Researcher: The target is the Holliday junction branch migration complex subunit RuvA from the Microgenomates group, with this sequence: MIGLLKGKIEKGYLNNIIVNVNGVGYEVRVPSSQMEKILSLKETLLYIHTHVRDDAFELFGFLQKEDLRIFKLLLNVSGVGPRLALNILSAGVEGVKKAVIESDTVFFSNIPKIGGKNAQKIIIELKSKLGSISELDLSQKENKELVEIVDVLRSMGFSQKEAYNAVRKLPKEVVTLEDKIRLSLKILK

The starting design is a 63-residue minibinder: SRRERVRELFREAKNRLRNYRGGDPRAARRARILLIAAKYYFDDDDDEEFAEQLLRRILRRLQ

The predicted pose of the binder on its target:
Amino acid sequence: MIGLLKGKIEKGYLNNIIVNVNGVGYEVRVPSSQMEKILSLKETLLYIHTHVRDDAFELFGFLQKEDLRIFKLLLNVSGVGPRLALNILSAGVEGVKKAVIESDTVFFSNIPKIGGKNAQKIIIELKSKLGSISELDLSQKENKELVEIVDVLRSMGFSQKEAYNAVRKLPKEVVTLEDKIRLSLKILK
Amino acid sequence: SRRERVRELFREAKNRLRNYRGGDPRAARRARILLIAAKYYFDDDDDEEFAEQLLRRILRRLQ
């Protein structure tokens, strides 16, 4: 699985770009709304979703981790494939989030190939997932320990918000796992 | 006494964790966090009953 590509940006065929990584050119599909910005960069990092089917191997790329996160959530909606998910993201991630929060089915049904039934399904499935994910929308690399602590605190009966806020309030001098947990529990009193 | 029982559960949980061969490092990591939490409730909050509940959860998870 390819998770990211960092390289020189070249124009691809039609609606694609090429990320040249040390002489290997990866063909990447990107949201049409991001195309001009990506092409104006000489070198950049794209967050990648690798999509493999029986007769297809495709790379989908995004400038922001949040774009990739929402793309992957859309893929979990029945009836939403990677090309449709890409079209939805071309309307803008913040617009997508706003439309989900406000239950704006017209926003989605104005996107080609999305009917009213699929628009409702997208809103329902994303609304539940965005709320859950936004509470734990943390960098995987820097916050792996934080996620583990929050998971255990939640299993003890604390909400994700309470647990996250307690760990977040810890002074930077608090470095051991024992002290982090003890002080978090003290804050949660 | 409950306090002596809970101290014995701490020894059992530590030993079970040391010897865990389940192949799931996430389960071992979560058990370590629970062990620290149980110690907090036992030592700092005087909630021996909740400390016992957490320790028994560790032992079930590391079976």
């Amino acid at each position: 699985m390819i998770g990211l590509l960092k390289g020189k940006i070249e124009k691809g065929y039609l609606n694609n770009i090429i990320v040249n990584v040390n002489g290997v050119g990866y063909e990447v599909r990107v949201p049409s709304s991001q195309m001009e910005k990506i092409l104006s960069l000489k070198e950049t990092l794209l967050y990648i979703h690798t999509h493999v089917r029986d007769d297809a191997f495709e790379l989908f790329g995004f400038l922001q981790k949040e774009d990739l996160r929402i793309f992957k959530l859309l893929l979990n909606v029945s009836g939403v494939g990677p090309r449709l998910a890409l079209n939805i993201l071309s309307a803008g991630v913040e617009g997508v989030k706003k439309a989900v929060i406000e239950s704006d089915t017209v926003f989605f049904s104005n996107i080609p190939k999305i009917g009213g039934k699929n628009a409702q399904k997208i809103i329902i499935e994303l609304k539940s997932k965005l709320g859950s994910i936004s509470e734990l929308d943390l960098s995987q690399k820097e916050n792996k320990e934080l996620v583990e602590i929050v998971d255990v605190l939640r299993s003890m009966g604390f909400s994700q918000k309470e647990a996250y806020n307690a760990v977040r309030k810890l002074p930077k001098e608090v470095v051991t796992l024992e002290d982090k947990i003890r002080l978090s529990l003290k804050i949660l009193k | 006494s409950r306090r002596e029982r809970v101290r014995e559960l701490f020894r059992e949980a530590k030993n079970r964790l040391r010897n865990y061969r389940g192949g799931d490092p996430r389960a071992a990591r979560r058990a370590r966090i629970l062990l620290i939490a149980a110690k907090y409730y036992f030592d700092d909050d005087d909630d021996e009953e909740f400390a016992e509940q957490l320790l028994r959860r560790i032992l079930r998870r590391l079976q």

How does it sit on the target?

Modeller: All the structures and binding effects here are computed predictions, not experimental findings. The binder lays its second helix across a mostly helical site running from target Glu145 to Lys189. Binder Ile33 sits at the centre, against target Glu148, Ile149, Val152, Leu177 and Ile181, with binder Ile36 alongside. Target Met156 is surrounded by binder Leu34, Ala37 and Tyr41, plus Phe50 and Leu54 from the third helix. Binder Tyr40 rests on target Arg182 and Leu185.

Salt bridges line the edges. Binder Arg26, Arg29 and Arg30 face the target's acidic Glu145, Glu148 and Asp151. Further along, binder Lys39, Asp44 and Asp45 pair with target Glu178, Arg182 and Lys189, respectively.

Researcher: What do A37E, K39R and Y41R together do to binding?

Modeller: Predicted binding becomes much weaker. Binder Ala37 and Tyr41 cover target Met156, and the tyrosine also reaches Leu185. This candidate has no reliable placement, so I can only infer that charges suit that greasy patch poorly. K39R keeps the positive charge that pairs with target Glu178, but its effect cannot be separated.

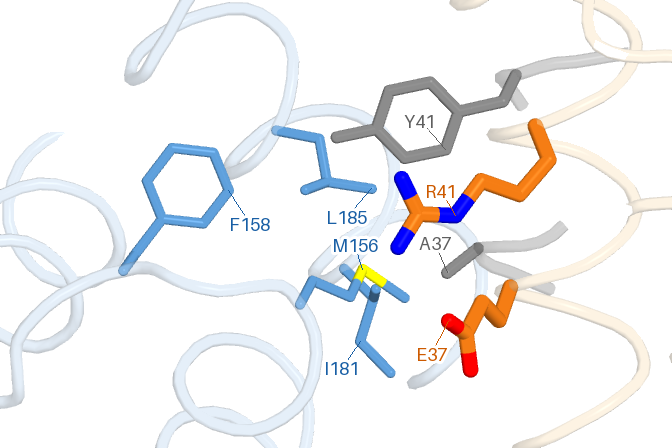
Y41R and A37E are shown with old side chains in gray, new ones in orange, and target Met156, Phe158, Ile181 and Leu185 in blue. Throughout, dashed lines are the polar contacts of just the one model drawn; the text counts only contacts that most of the models share.

Researcher: Would R30P, L54Y and R57E be a gain or a loss?

Modeller: A large predicted loss. In the starting design, binder Arg30 pairs with target Asp151, Leu54 touches target Met156, and Arg57 hydrogen-bonds to the backbone of target Ser155. No dependable complex emerges after the mutations. Proline can disrupt a helix, tyrosine needs more room, and glutamate cannot donate arginine's hydrogen bond, so any of them might contribute.

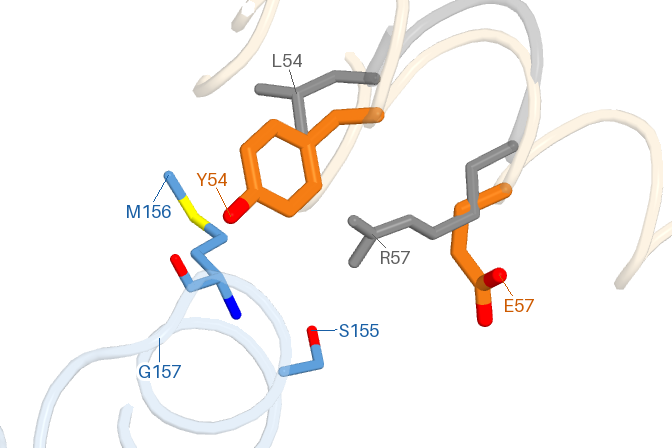
L54Y and R57E appear beside target Ser155, Met156 and Gly157.

Researcher: Does the candidate with I33M, I36K and Y40I bind more tightly than the best design so far?

Modeller: No, it is predicted to bind far less tightly. The original residues form a ridge along the binder's second helix, covering target Val152, Leu177, Ile181 and Leu185, among others. Where the replacements would sit is uncertain. Lysine's charge beside target Leu177 and Ile181 is a plausible cost, though this candidate does not isolate it.

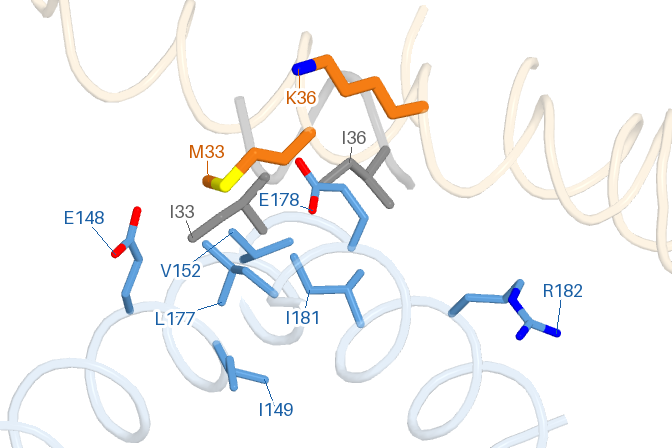
I33M and I36K are drawn with target residues including Val152, Leu177, Glu178 and Ile181.

Researcher: Do Y41M and L54V make this a weaker binder?

Modeller: Yes, much weaker in the prediction. Both original side chains touch target Met156, and the candidate finds no convincing bound position. Since both replacements are hydrophobic, shape and reach probably matter here as well as greasiness.

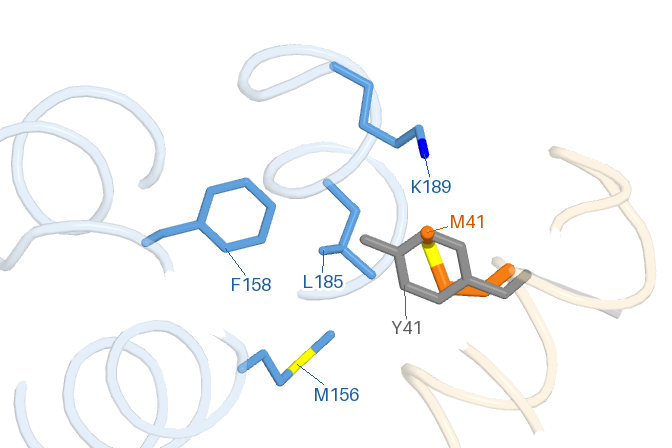
Y41M is shown near target Met156, Phe158, Leu185 and Lys189.

Researcher: Does L54A alone make it a better binder?

Modeller: No, it is predicted to be a far worse one. Binder Leu54 reaches from the third helix to target Met156, and alanine removes most of that side chain. The new contacts cannot be established, but this single mutation suggests that the leucine's bulk supports the interface, the binder's own fold, or both. The starting design remains the best so far.

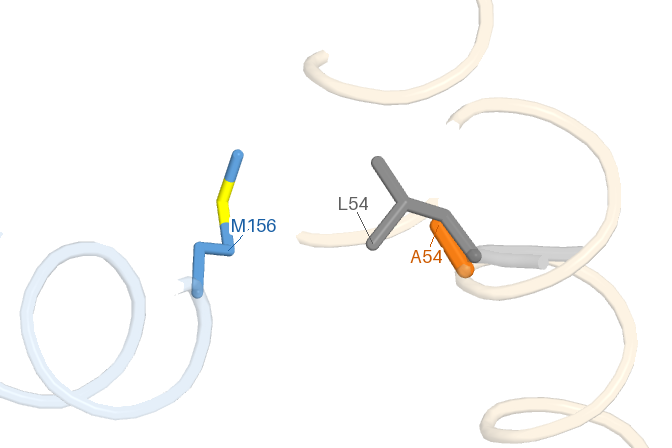
L54A appears with target Met156.

Researcher: What consequence does R61L have?

Modeller: Predicted binding becomes stronger, and R61L is carried forward. Neither arginine nor leucine at this third-helix position keeps steady contact with the target, and elsewhere binder Arg29 loses its salt bridge to target Glu145. The contacts do not explain the gain.

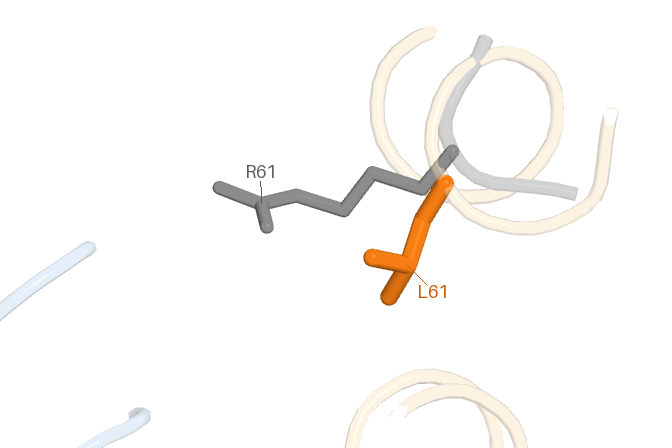
R61L is shown with no target residue close enough to draw.

Researcher: Would adding R26E, I33Y and Y40H be a gain or a loss?

Modeller: A large loss is predicted. In the best design so far, binder Arg26 only grazes target Asp151, Ile33 fills the central patch, and Tyr40 lies on target Arg182 and Leu185. The candidate cannot be placed with confidence. Glutamate may be repelled by the acidic edge, tyrosine may crowd the centre, and histidine offers a smaller, more polar ring.

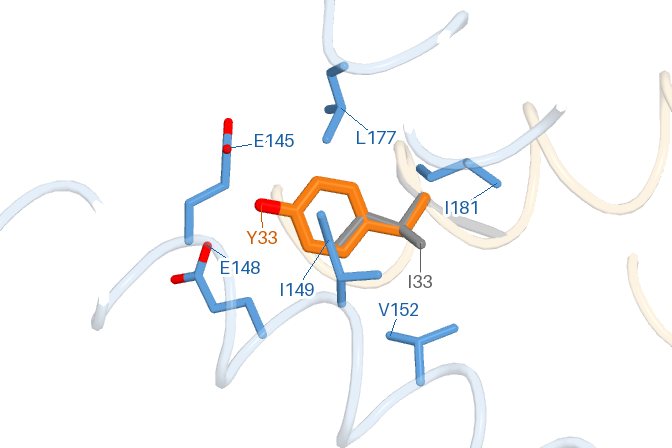
I33Y, with the variant laid onto the earlier design's pose, is shown among target Glu148, Ile149, Val152, Leu177 and Ile181.

Researcher: Does the D44N candidate bind more tightly than the best design so far?

Modeller: No, about as tightly in the prediction, so it is not kept. Binder Asp44 forms a salt bridge with target Arg182, whereas the neutral asparagine merely brushes target Lys189. That bridge appears dispensable, perhaps because water competes for charges at the rim.

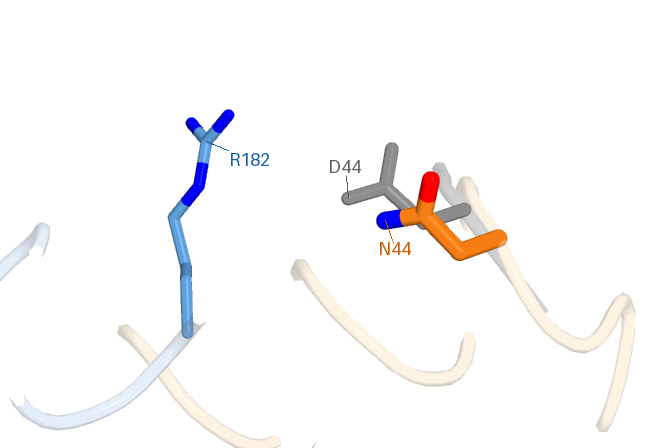
D44N is drawn beside target Arg182.

Researcher: Do R32E and D43E make this a weaker binder?

Modeller: No, it is predicted to be a stronger one, and both mutations join R61L. Binder residue 32 leans on target Leu177 as either arginine or glutamate. Binder Asp43 has no lasting target contact, while the longer Glu43 just reaches target Arg182. Elsewhere, binder Arg29 regains its bridge to target Glu145, and Asp45 settles against target Lys189. These small adjustments may add up, but neither mutation can be credited alone.

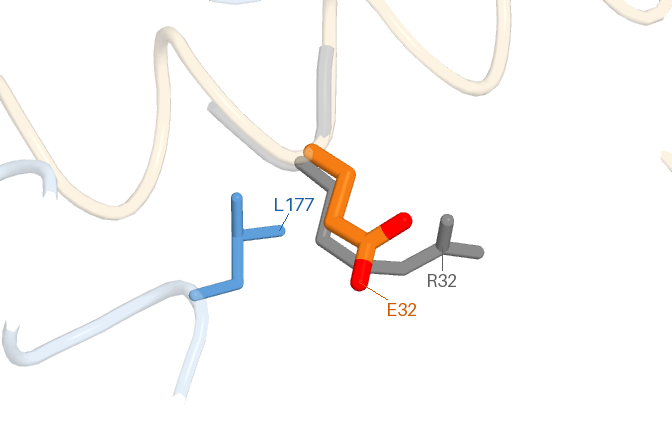
R32E appears next to target Leu177.

Researcher: Does I33M on its own make a better binder?

Modeller: No, predicted binding is about the same, and isoleucine stays. Methionine touches the same target residues: Glu148, Ile149, Val152, Leu177 and Ile181. A flexible hydrophobic chain seems to serve equally well, which suggests that the earlier loss with I33M owes more to I36K, Y40I or the combination.

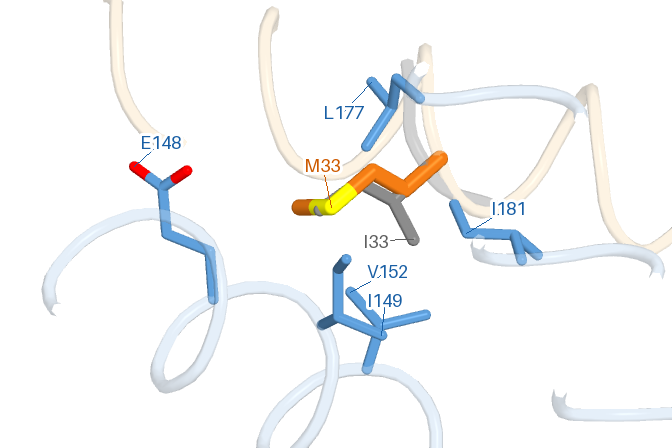
I33M is shown among target Glu148, Ile149, Val152, Leu177 and Ile181.

Researcher: What happens to binding with R30E, L34S and Y40N?

Modeller: It is predicted to become far weaker. Binder Arg30 and Leu34 lie against target Val152, Leu34 also meets target Met156, and Tyr40 covers target Arg182 and Leu185. There is no trustworthy bound arrangement afterwards. Small polar replacements probably sacrifice hydrophobic coverage, while glutamate brings negative charge toward an acidic surface.

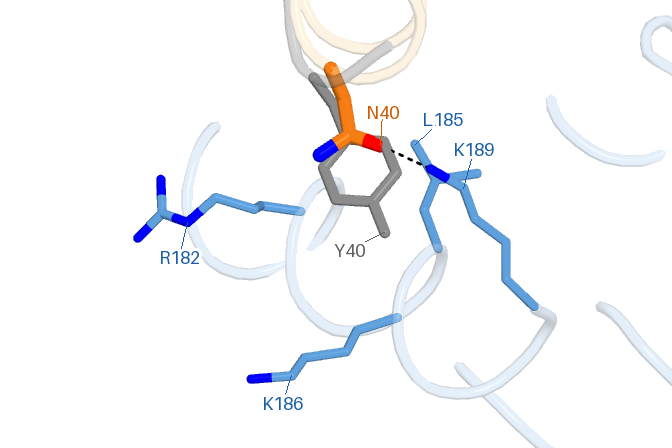
Y40N is drawn with target Arg182, Leu185, Lys186 and Lys189.

Researcher: Would L34F, F50Y and L54F be a gain or a loss?

Modeller: A large computed loss. All the original residues nestle against target Met156. Binder Phe54 still does, but Phe34 keeps only target Val152, and Tyr50 instead hydrogen-bonds to the Met156 backbone. Binder Arg30 also loses target Val152, and Ile33 loses target Ile149. The added bulk may disturb the fit by more than a new hydrogen bond can repay.

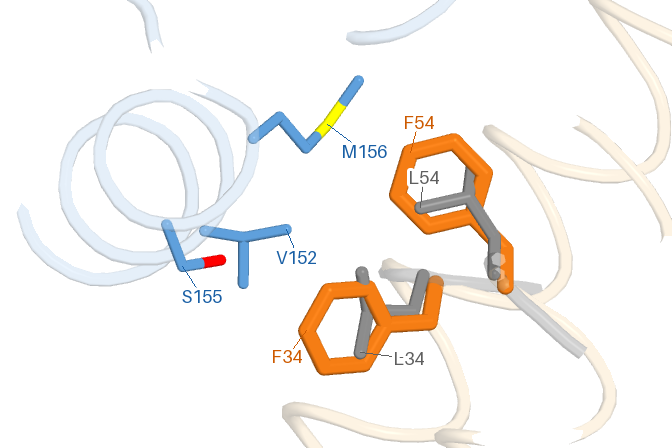
L34F and L54F appear beside target Val152, Ser155 and Met156.

Researcher: Does the candidate with R21Q and I33M bind more tightly than the best design so far?

Modeller: No, its modelled binding is roughly equal, and neither mutation is kept. Binder residue 21 lies in a loop and has no consistent target contact in either form. Binder Met33 again preserves the central contacts, and Arg29 stops packing against target Glu148 at no evident net cost.

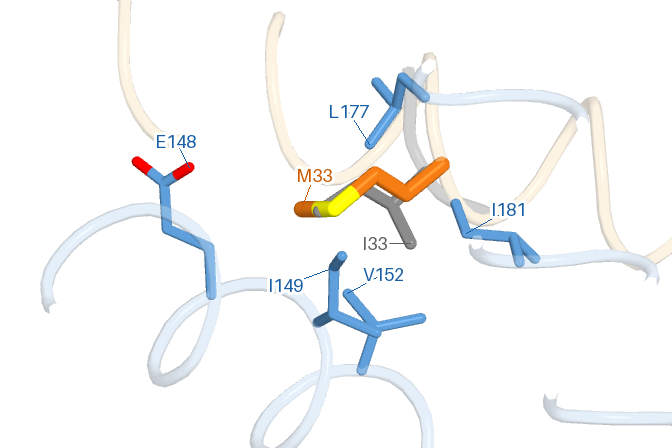
I33M is drawn against target Glu148, Ile149, Val152, Leu177 and Ile181.

Researcher: Does F42Y make this a weaker binder?

Modeller: No, predicted binding is essentially unchanged, and phenylalanine stays. Neither ring at this second-helix position steadily engages the target. Elsewhere, binder Arg57 loses a hydrogen bond to target Ser155, apparently with little effect.

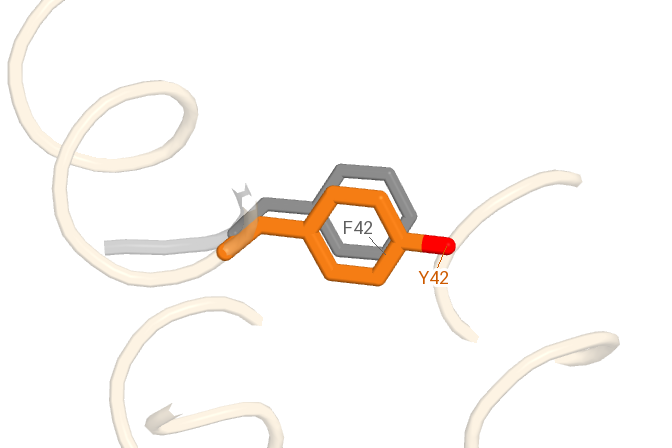
F42Y appears with no target residue near enough to include.

Researcher: Do F10I and Y40W make it a better binder?

Modeller: No, it is predicted to be much the same, so neither is adopted. Binder residue 10, in the first helix, has no stable target contact before or after. Binder Trp40 keeps tyrosine's contacts with target Arg182 and Leu185 and extends to Lys189, while binder Lys39 loses its bridge to target Glu178. Position 40 seems to have room for a larger aromatic ring.

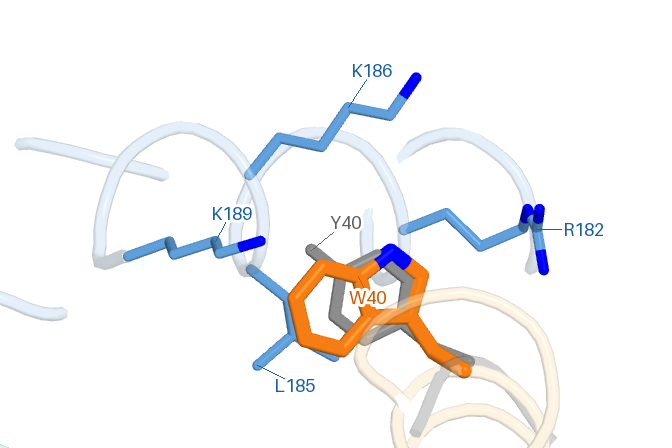
Y40W is shown with target Arg182, Leu185, Lys186 and Lys189.

Researcher: What consequence do R29K, I36F and F50M have?

Modeller: Predicted binding becomes stronger, and all three are kept. Binder Lys29 still rests on target Glu148 but lacks arginine's bridges to Glu145 and Glu148. Meanwhile, binder Arg26 gains bridges to target Glu148 and Asp151, and binder Arg30 gains one to Glu148. Binder Phe36 covers target Leu177, Glu178 and Ile181, as isoleucine does. Binder Met50 gives up phenylalanine's contact with target Met156, and binder Leu34 loses that contact too. The broader ring at 36 or the rearranged salt bridges could explain the gain, but no mutation is isolated.

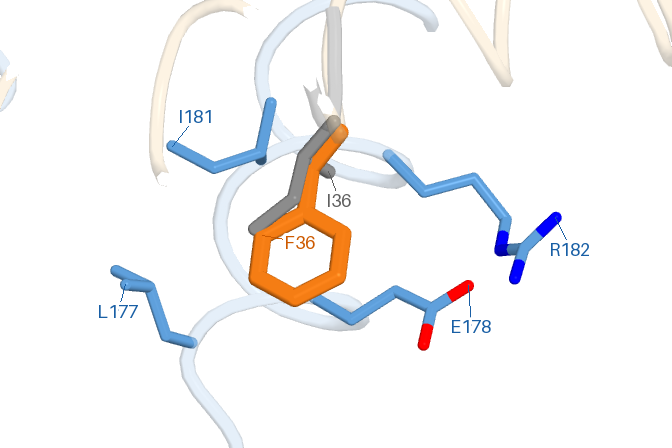
I36F appears beside target Leu177, Glu178, Ile181 and Arg182.

Researcher: Which design is best overall?

Modeller: The one carrying R29K, R32E, I36F, D43E, F50M and R61L. It is predicted to bind far better than the starting design, with a confidently modelled interface. Its sequence is: SRRERVRELFREAKNRLRNYRGGDPRAAKRAEILLFAAKYYFEDDDDEEMAEQLLRRILRLLQ

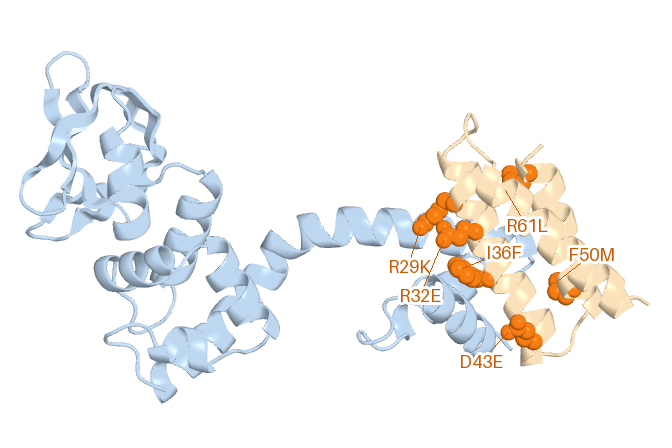
The whole final complex shows the target in pale blue, the binder in pale orange, and side chains that differ from the start as orange spheres.

Researcher: What does this target want from a binder?

Modeller: The predictions favor a closely fitted hydrophobic helix face. At binder position 33, isoleucine or methionine suits target Ile149, Val152, Leu177 and Ile181. The best design flanks it with leucine at 34 and phenylalanine at 36. At binder position 40, tyrosine or tryptophan suits target Arg182 and Leu185. Around target Met156, the predictions favor keeping binder Ala37, Tyr41 and Leu54, with the most direct evidence for Leu54.

At the rim, they favor binder arginines at 26 and 30 facing target Glu148 and Asp151, although some salt bridges, such as that of binder Asp44, seem expendable. They disfavor cutting binder Leu54 down to alanine. On the less certain evidence of combined mutations, they also disfavor charged or small polar residues in the hydrophobic face, extra aromatic bulk around target Met156 or at binder position 33, proline within the second helix, and acidic residues facing the target's acidic edge.